# Editing a nanobody against a SUKH-3 immunity protein

The target, the SUKH-3 immunity protein of an Actinomycetes toxin-antitoxin system: MTVAITPRPLNSRERGVLQLVLSQEFPGAAELLAQIDLVEVYAQWGPESASVDVRVREGAPPSVVSGLVPVRSIVVDEAGSLFGEILLWVADGYLAAIEFAWYGDEPPRTLPEARMISTEVQADQ

The starting nanobody, numbered sequentially along its chain: QGQLVESGGGLVQPGGSLRLSCADAGSTSGLYYAGWYRQAPGKERELVARITGYVLTNYADFVKGRFTISRDNAKSTLYLQMNSLKPEDTAMYYCAKDKRRFSGDEYDYWGQGTRVTVSA

Backbone model:
Amino acid sequence: MTVAITPRPLNSRERGVLQLVLSQEFPGAAELLAQIDLVEVYAQWGPESASVDVRVREGAPPSVVSGLVPVRSIVVDEAGSLFGEILLWVADGYLAAIEFAWYGDEPPRTLPEARMISTEVQADQ
Amino acid sequence: QGQLVESGGGLVQPGGSLRLSCADAGSTSGLYYAGWYRQAPGKERELVARITGYVLTNYADFVKGRFTISRDNAKSTLYLQMNSLKPEDTAMYYCAKDKRRFSGDEYDYWGQGTRVTVSA
């Protein structure tokens, strides 16, 4: 259930997460990283959801990435236990969504700090 | 235009194992929102297991560690390994793939189902 919002730029948490994940080495990463400053957040995946739809203003070249950014981004709690996963979605070569998938009972209201995220670039499988 | 085709069902004794497969022919959006559902006669269709993204899996409470969902991206195939089968697991098993909003406005895709029968 998507909730439209007044379009806004990325907040500091969203930017930190994108910078962490998109700075990893995979084909198309540089193009996506360059899009960050042109991103608008325009919808949430539910009331107060940390997961959002985004779009990229004109002026950036598209990436070769299609669908899910190939970086496994594990979110851990302070005890080091798996709490969730960050999924970055790309449509037509442009950033399209930031998803925070979680195991807990309540949806997260904010994205995690970058230090709570462990990244691993995935092979083409 | 993707099509989901299940296989691997059959008749098995209690305590036995089966491995269900779901081929996603002609896929346009990988199996990153995909799962297995089942429907026994006279009951509503219910979630069995689901994969979200790279690592998150969700299992229905009745699974209790007996089933394992997995994915082979190279083959565009979703699997359900079913161990320690019980008579109450008897049902039609369906593979489903969620279309998320970034993939357009289409809803879930479903396979035709594969029958699992657990009886002595």
């Amino acid at each position: 259930m998507t909730v439209a919002i007044t379009p806004r730029p990325l907040n500091s948490r969203e930017r930190g997460v994108l910078q962490l994940v998109l700075s990893q080495e995979f084909p198309g990463a540089a193009e996506l990283l360059a899009q960050i400053d042109l991103v608008e957040v325009y919808a949430q995946w539910g009331p107060e959801s940390a997961s959002v739809d985004v779009r990229v203003r004109e002026g950036a070249p598209p990436s070769v990435v299609s669908g899910l950014v190939p970086v496994r981004s594990i979110v851990v709690d302070e005890a080091g236990s798996l709490f969730g996963e960050i999924l970055l979605w790309v449509a037509d070569g442009y950033l399209a969504a930031i998803e925070f998938a979680w195991y807990g009972d309540e949806p997260p209201r904010t994205l995690p700090e970058a230090r709570m995220i462990s990244t691993e670039v995935q092979a083409d499988q | 235009q993707g099509q989901l085709v299940e296989s691997g069902g059959g008749l098995v004794q209690p305590g036995g194992s089966l491995r269900l497969s779901c081929a996603d022919a002609g896929s346009t959006s990988g199996l990153y929102y995909a799962g297995w559902y089942r429907q026994a006669p006279g009951k509503e269709r219910e979630l069995v297991a689901r994969i979200t993204g790279y690592v998150l899996t969700n299992y229905a409470d009745f699974v209790k560690g007996r089933f394992t969902i997995s994915r082979d991206n190279a083959k565009s195939t979703l699997y359900l390994q079913m161990n320690s089968l019980k008579p109450e697991d008897t049902a039609m098993y369906y593979c489903a793939k969620d279309k998320r909003r970034f993939s357009g406005d289409e809803y879930d895709y479903w396979g035709q189902g594969t029958r699992v029968t657990v009886s002595a």

All structures and outcomes here come from computed predictions, not from measurements.

## T52→P and F102→E

Adding T52→P and F102→E to the binder should make binding much weaker. In the parent, CDR2 residue T52 only grazes target E85, L87, E99 and A101, while F102 in CDR3 has no consistent partner. The variant cannot be placed reliably on the target. Proline may distort CDR2, but its effect cannot be separated from that of the new charge.

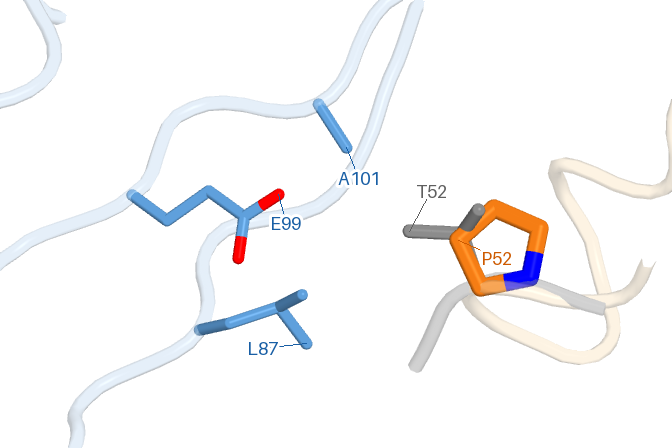
T52→P, overlaid on the parent's pose near target L87, E99 and A101, with the old side chain gray, the new one orange and target residues blue. The close-ups each come from a single predicted structure, whose polar contacts are dashed; the text follows the consensus of the predictions, so the two can differ.

## G53→Y and V55→D

Following G53→Y and V55→D, predicted binding is reduced. The parent's V55 rests against target R72, I74 and E85, and its backbone hydrogen-bonds to E85. The new contacts are uncertain, but aspartate would bring a negative charge near that glutamate, and tyrosine may not fit where binder G53 skims target E85 and L87.

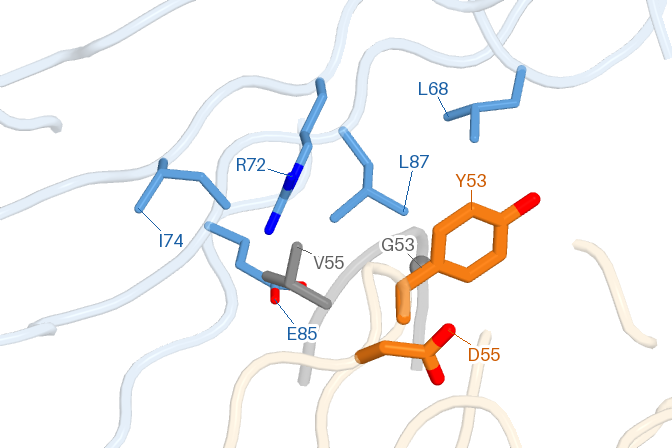
V55→D and G53→Y beside target L68, R72, I74, E85 and L87.

## T52→Q, G53→Y and V55→D

The binder carrying T52→Q, G53→Y and V55→D is predicted to fall far short of the parent, again without a dependable pose. Only T52→Q distinguishes it from the previous variant, so glutamine appears to add a penalty in this background, perhaps because a long polar side chain suits target L87 and A101 poorly.

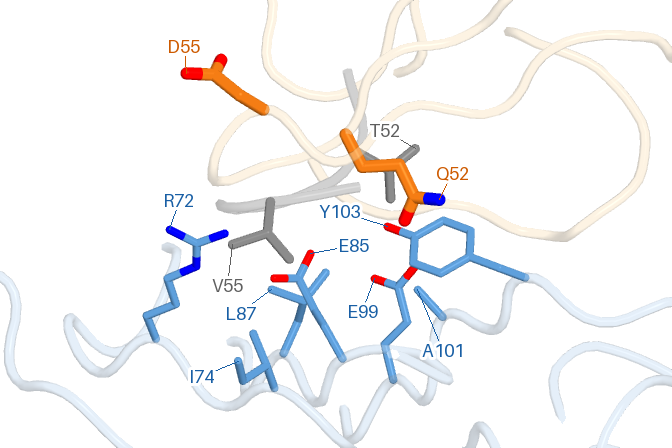
V55→D and T52→Q near target R72, I74, E85, L87 and A101.

## T52→W and T57→W

The T52→W, T57→W variant is modelled as a worse binder than the parent. Both threonines touch the target only lightly, T57 at target Y103. No clear binding mode emerges with the tryptophans, so crowding by their large rings is only a plausible guess.

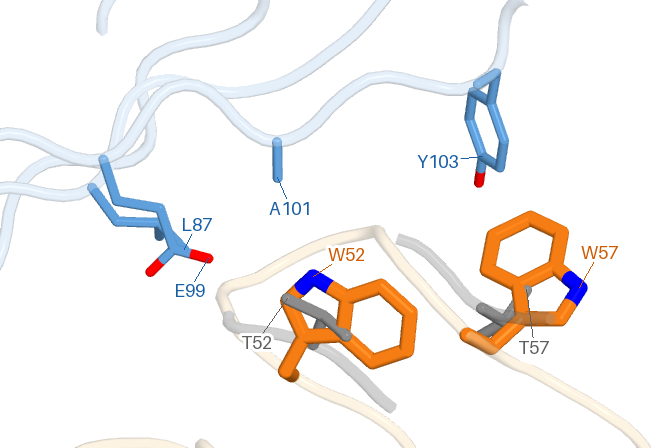
T52→W and T57→W near target L87, E99, A101 and Y103.

## L56→F and R101→Y

The computed effect of L56→F and R101→Y is a large drop in target engagement. The parent's L56 fits against target G84, E85, A101 and Y103. Its R101 hydrogen-bonds to target T2, leans on W45 and forms a salt bridge with D53. Phenylalanine may be too bulky, and tyrosine cannot keep the salt bridge, but the variant's placement is too uncertain to tell which matters.

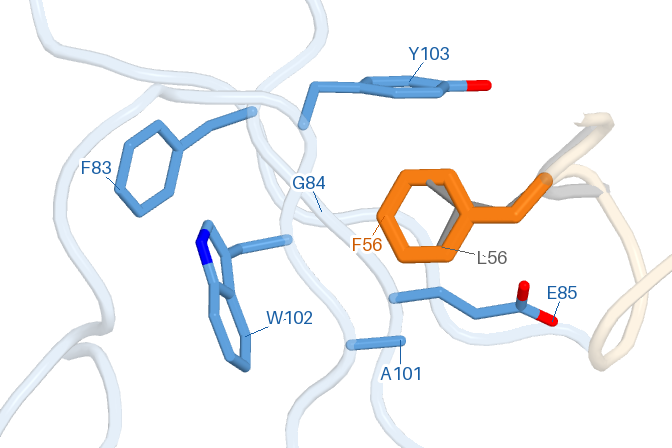
L56→F among target G84, E85, A101, W102 and Y103.

## L56→D and F102→L

Introducing L56→D and F102→L should weaken binding greatly, and the model finds no convincing pose. Binder F102 has no persistent contact to lose, so suspicion falls on D56, which would put a carboxylate against target A101 and Y103, close to the acidic E85. The starting design remains the parent.

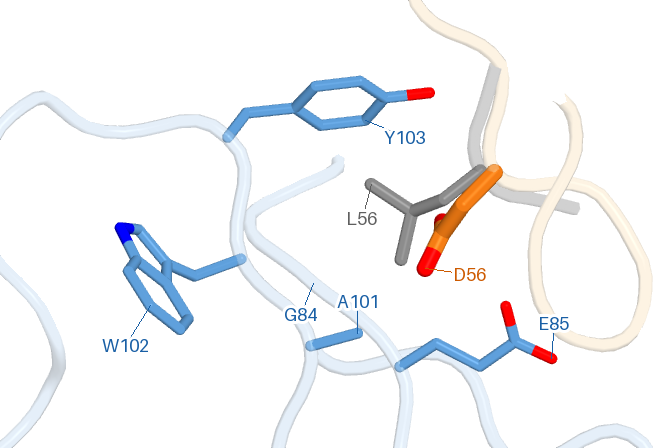
L56→D, overlaid on the parent's pose, with target G84, E85, A101 and Y103.

## Y33→H and L56→V

With Y33→H and L56→V, predicted binding is enhanced, and both edits are carried forward. In CDR1, H33 keeps the packing against target W89 but loses the tyrosine's hydrogen bond to E99. Binder V56 still meets target G84, A101 and Y103, while giving up its packing and backbone hydrogen bond with E85.

Nearby, binder T52 settles against target L87 and A101, and binder Y54 against target E85. Binder V55 loses target R72, and binder R101 loses its salt bridge. The smaller side chains may let CDR2 seat better, though this mixed exchange does not clearly explain the gain.

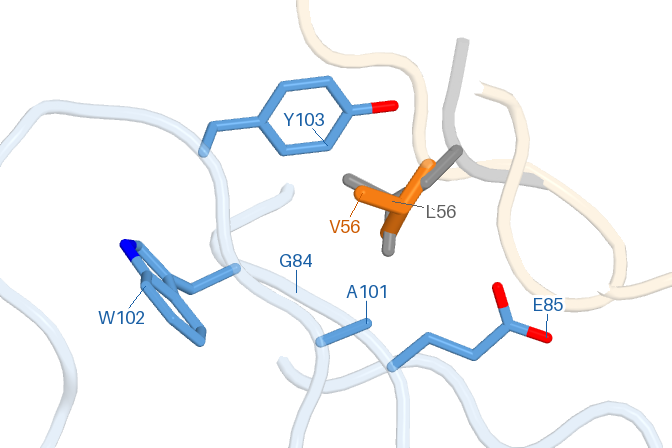
L56→V beside target G84, E85, A101, W102 and Y103.

## Y32→F, T52→I and N58→Y

Carrying Y32→F, T52→I and N58→Y, the binder is expected to outperform the parent, and it becomes the new one. F32 keeps target L68 and also reaches W89. I52 retains target L87 but not A101, and Y58, like the asparagine, hydrogen-bonds to the backbone of target W102.

The backbones of binder V56 and T57 gain hydrogen bonds to target E85 and Y103, respectively. Binder V55 recovers target R72, while binder Y54 stops packing against target E85. Less polar side chains at 32 and 52 plausibly suit their hydrophobic partners, but no single edit can take the credit.

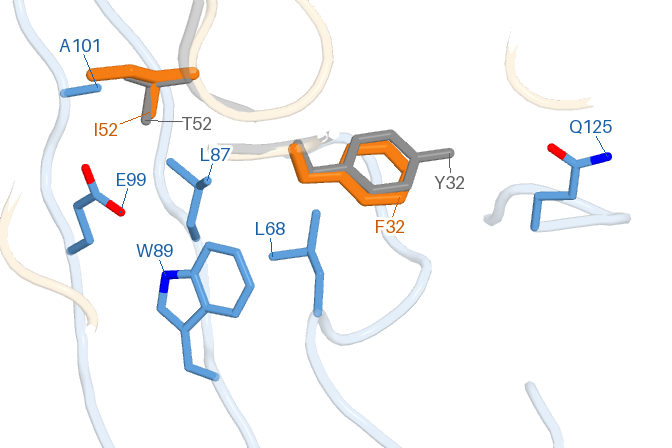
T52→I and Y32→F with target L68, L87, W89, E99 and A101.

## F32→H and T57→I

Against this target, the F32→H, T57→I variant is predicted to bind worse than the parent. H32 keeps target L68 but loses W89, whereas I57 preserves the backbone hydrogen bond to target Y103. A polar ring on a hydrophobic patch is the likelier cause, and the return of binder R101's salt bridge to target D53 does not compensate.

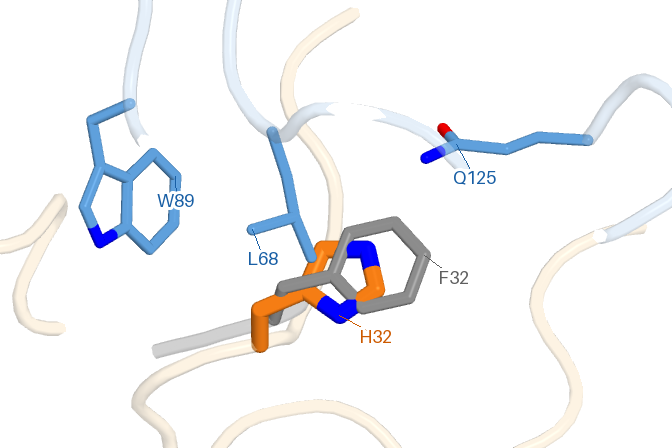
F32→H near target L68, W89 and Q125.

## F32→V, Y54→S and F102→Y

Modelled engagement falls sharply with F32→V, Y54→S and F102→Y, and the nanobody adopts a different pose. Binder residue 32 leaves target L68 and W89 for W45. Residue 54 abandons target L68, R72, Q122 and E85 for a hydrogen bond to D53, and residue 102 moves from target W89 to E85, A101 and Y103. Removing the rings around target L68 may undo the original orientation.

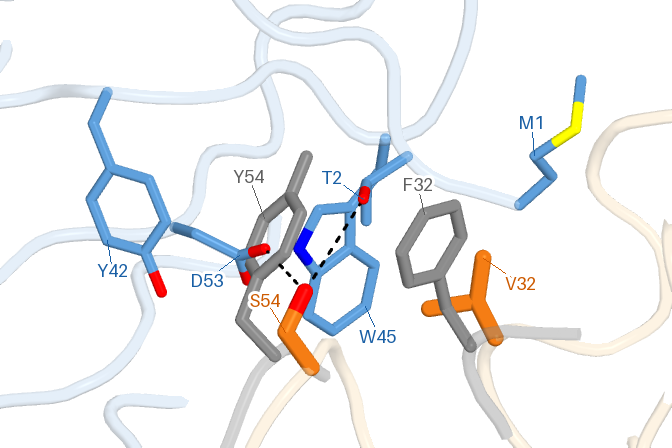
Y54→S and F32→V, with the parent overlaid on the new pose, near target M1, T2, Y42, W45 and D53.

## F32→V and D105→F

Adding F32→V and D105→F should make binding much weaker. V32 still touches target L68 and W89, and binder residue 105 has no regular partner before or after. The pose shifts, however: I52 loses target L87, and V56 loses target G84 and its backbone hydrogen bond to E85. Binder Y54 picks up target L87 and a hydrogen bond to the V69 backbone. Perhaps the short valine keeps its partners only by displacing CDR2, though F105 may contribute.

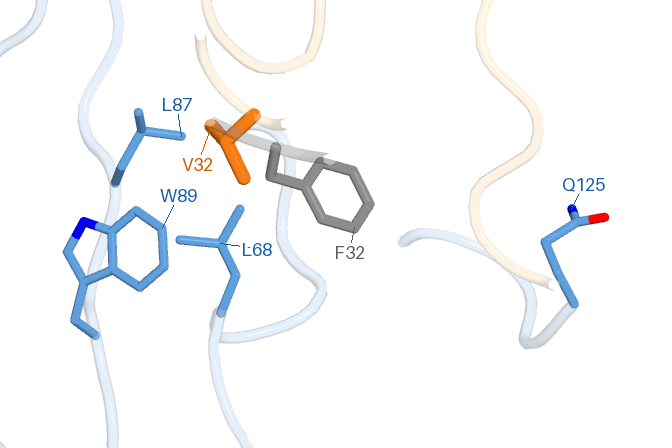
F32→V with target L68, L87, W89 and Q125.

## D98→P and R101→F

Following D98→P and R101→F, predicted binding improves, and both edits join the parent. R101 has no stable contact going into this variant, whereas F101 nestles against target W45, W89, A96 and A97, a nonpolar surface well suited to a phenyl ring. Binder Y58 also gains packing against target W102 and Y103.

P98, like the aspartate, makes no lasting contact but may shape CDR3. The earlier variant with R101→Y lacks this proline and also carries L56→F, so the benefit of a ring may depend on its surroundings or on the absence of a hydroxyl.

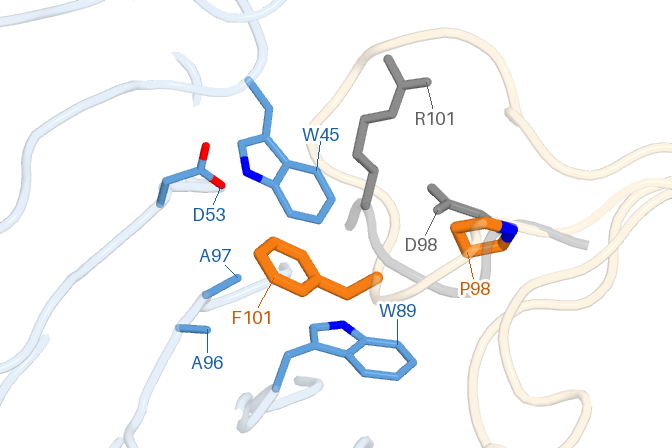
R101→F and D98→P with target W45, D53, W89, A96 and A97.

## I52→T and Y58→N

The binder with I52→T and Y58→N, both returns to starting residues, is predicted to underperform the parent. T52 keeps target L87 and regains A101. N58 holds the hydrogen bond to the target W102 backbone but loses the packing against W102 and Y103, and binder T57 loses its backbone hydrogen bond to target Y103. This supports I52 and Y58 as a pair, with the contacts pointing more toward the tyrosine.

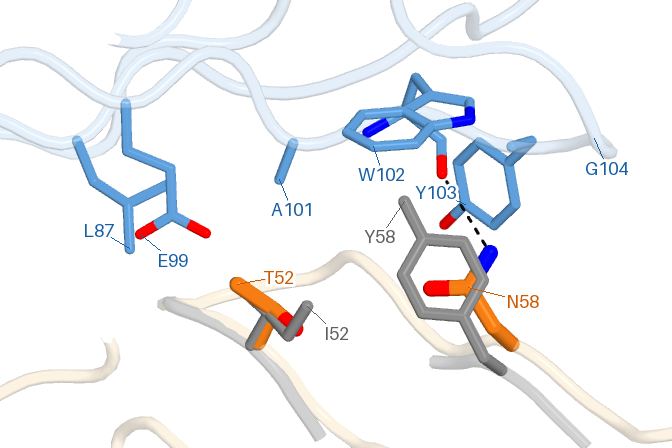
I52→T and Y58→N beside target L87, A101, W102 and Y103.

## F32→W, G53→L and S103→L

The F32→W, G53→L, S103→L variant is computed to be a far worse binder, with no trustworthy placement. In the parent, F32 lies against target L68, G53 brushes target L68, E85 and L87, and S103 meets target W45 while its backbone hydrogen-bonds to T2. Every edit adds bulk, so crowding is plausible at any of these sites.

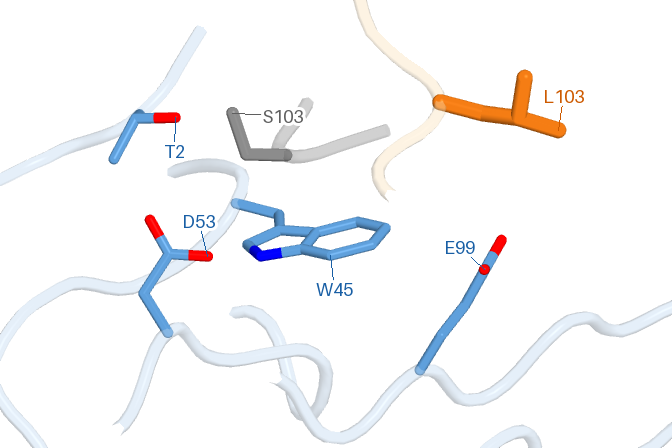
S103→L, overlaid on the parent's pose, near target T2, W45, D53 and E99.

## Y54→W and G104→Q

The predicted effect of Y54→W and G104→Q is reduced engagement relative to the parent. W54 keeps the tyrosine's contacts and adds packing with target P70, V71, E85 and L87. Q104 trades a backbone hydrogen bond with target M1 for contact with W45. Binder F101 gains target G67, and binder F102 gains target W89 and A97.

Meanwhile, binder I52 loses target L87, and binder Y58 no longer lies against target W102 and Y103. The added contacts seem to be worth less than those they displace.

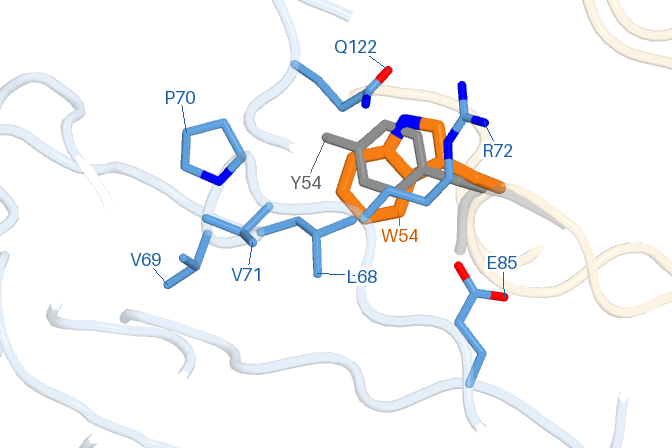
Y54→W among target L68, P70, V71, R72, E85 and Q122.

## The final design and what the target wants

The best design carries Y32→F, Y33→H, T52→I, L56→V, N58→Y, D98→P and R101→F. It is predicted to bind far better than the start, with moderate confidence in the modelled interface.

Its sequence: QGQLVESGGGLVQPGGSLRLSCADAGSTSGLFHAGWYRQAPGKERELVARIIGYVVTYYADFVKGRFTISRDNAKSTLYLQMNSLKPEDTAMYYCAKPKRFFSGDEYDYWGQGTRVTVSA

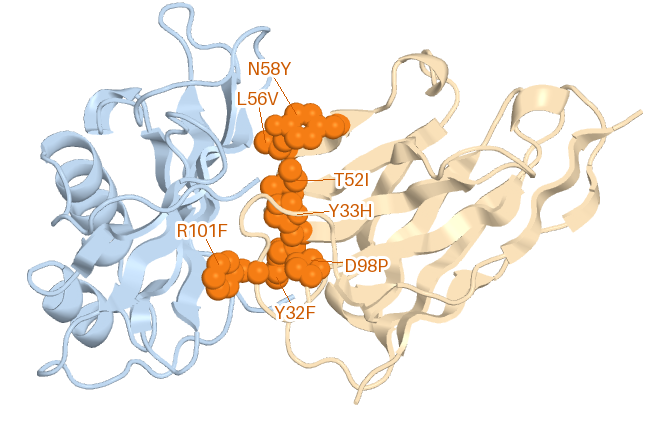
The final complex, with the target pale blue, the binder pale orange and side chains that differ from the start as orange spheres.

The predictions favor a CDR2 whose backbone hydrogen-bonds to target E85 and Y103 and whose aliphatic side chains are modest in size. Binder I52 meets target L87, V55 meets target I74, L82 and E85, and V56 meets target G84, A101 and Y103.

Rings carry much of the rest. Binder F32 and Y54 lie against target L68, Y58 against target W102 and Y103, and F101, accompanied by P98, against target W45, W89, A96 and A97. Binder H33 touches target W89 and, in the final model, hydrogen-bonds to E99. Small residues at binder 103 and 104 offer their backbones to target T2 and M1.

Because the edits come in groups, the warnings are inferences. The predictions disfavor acidic residues at binder 55 and 56, bulk in place of G53, proline, glutamine or tryptophan at 52, and histidine, valine or tryptophan at 32. They also disfavor extra contacts gained at the expense of the existing CDR2 packing.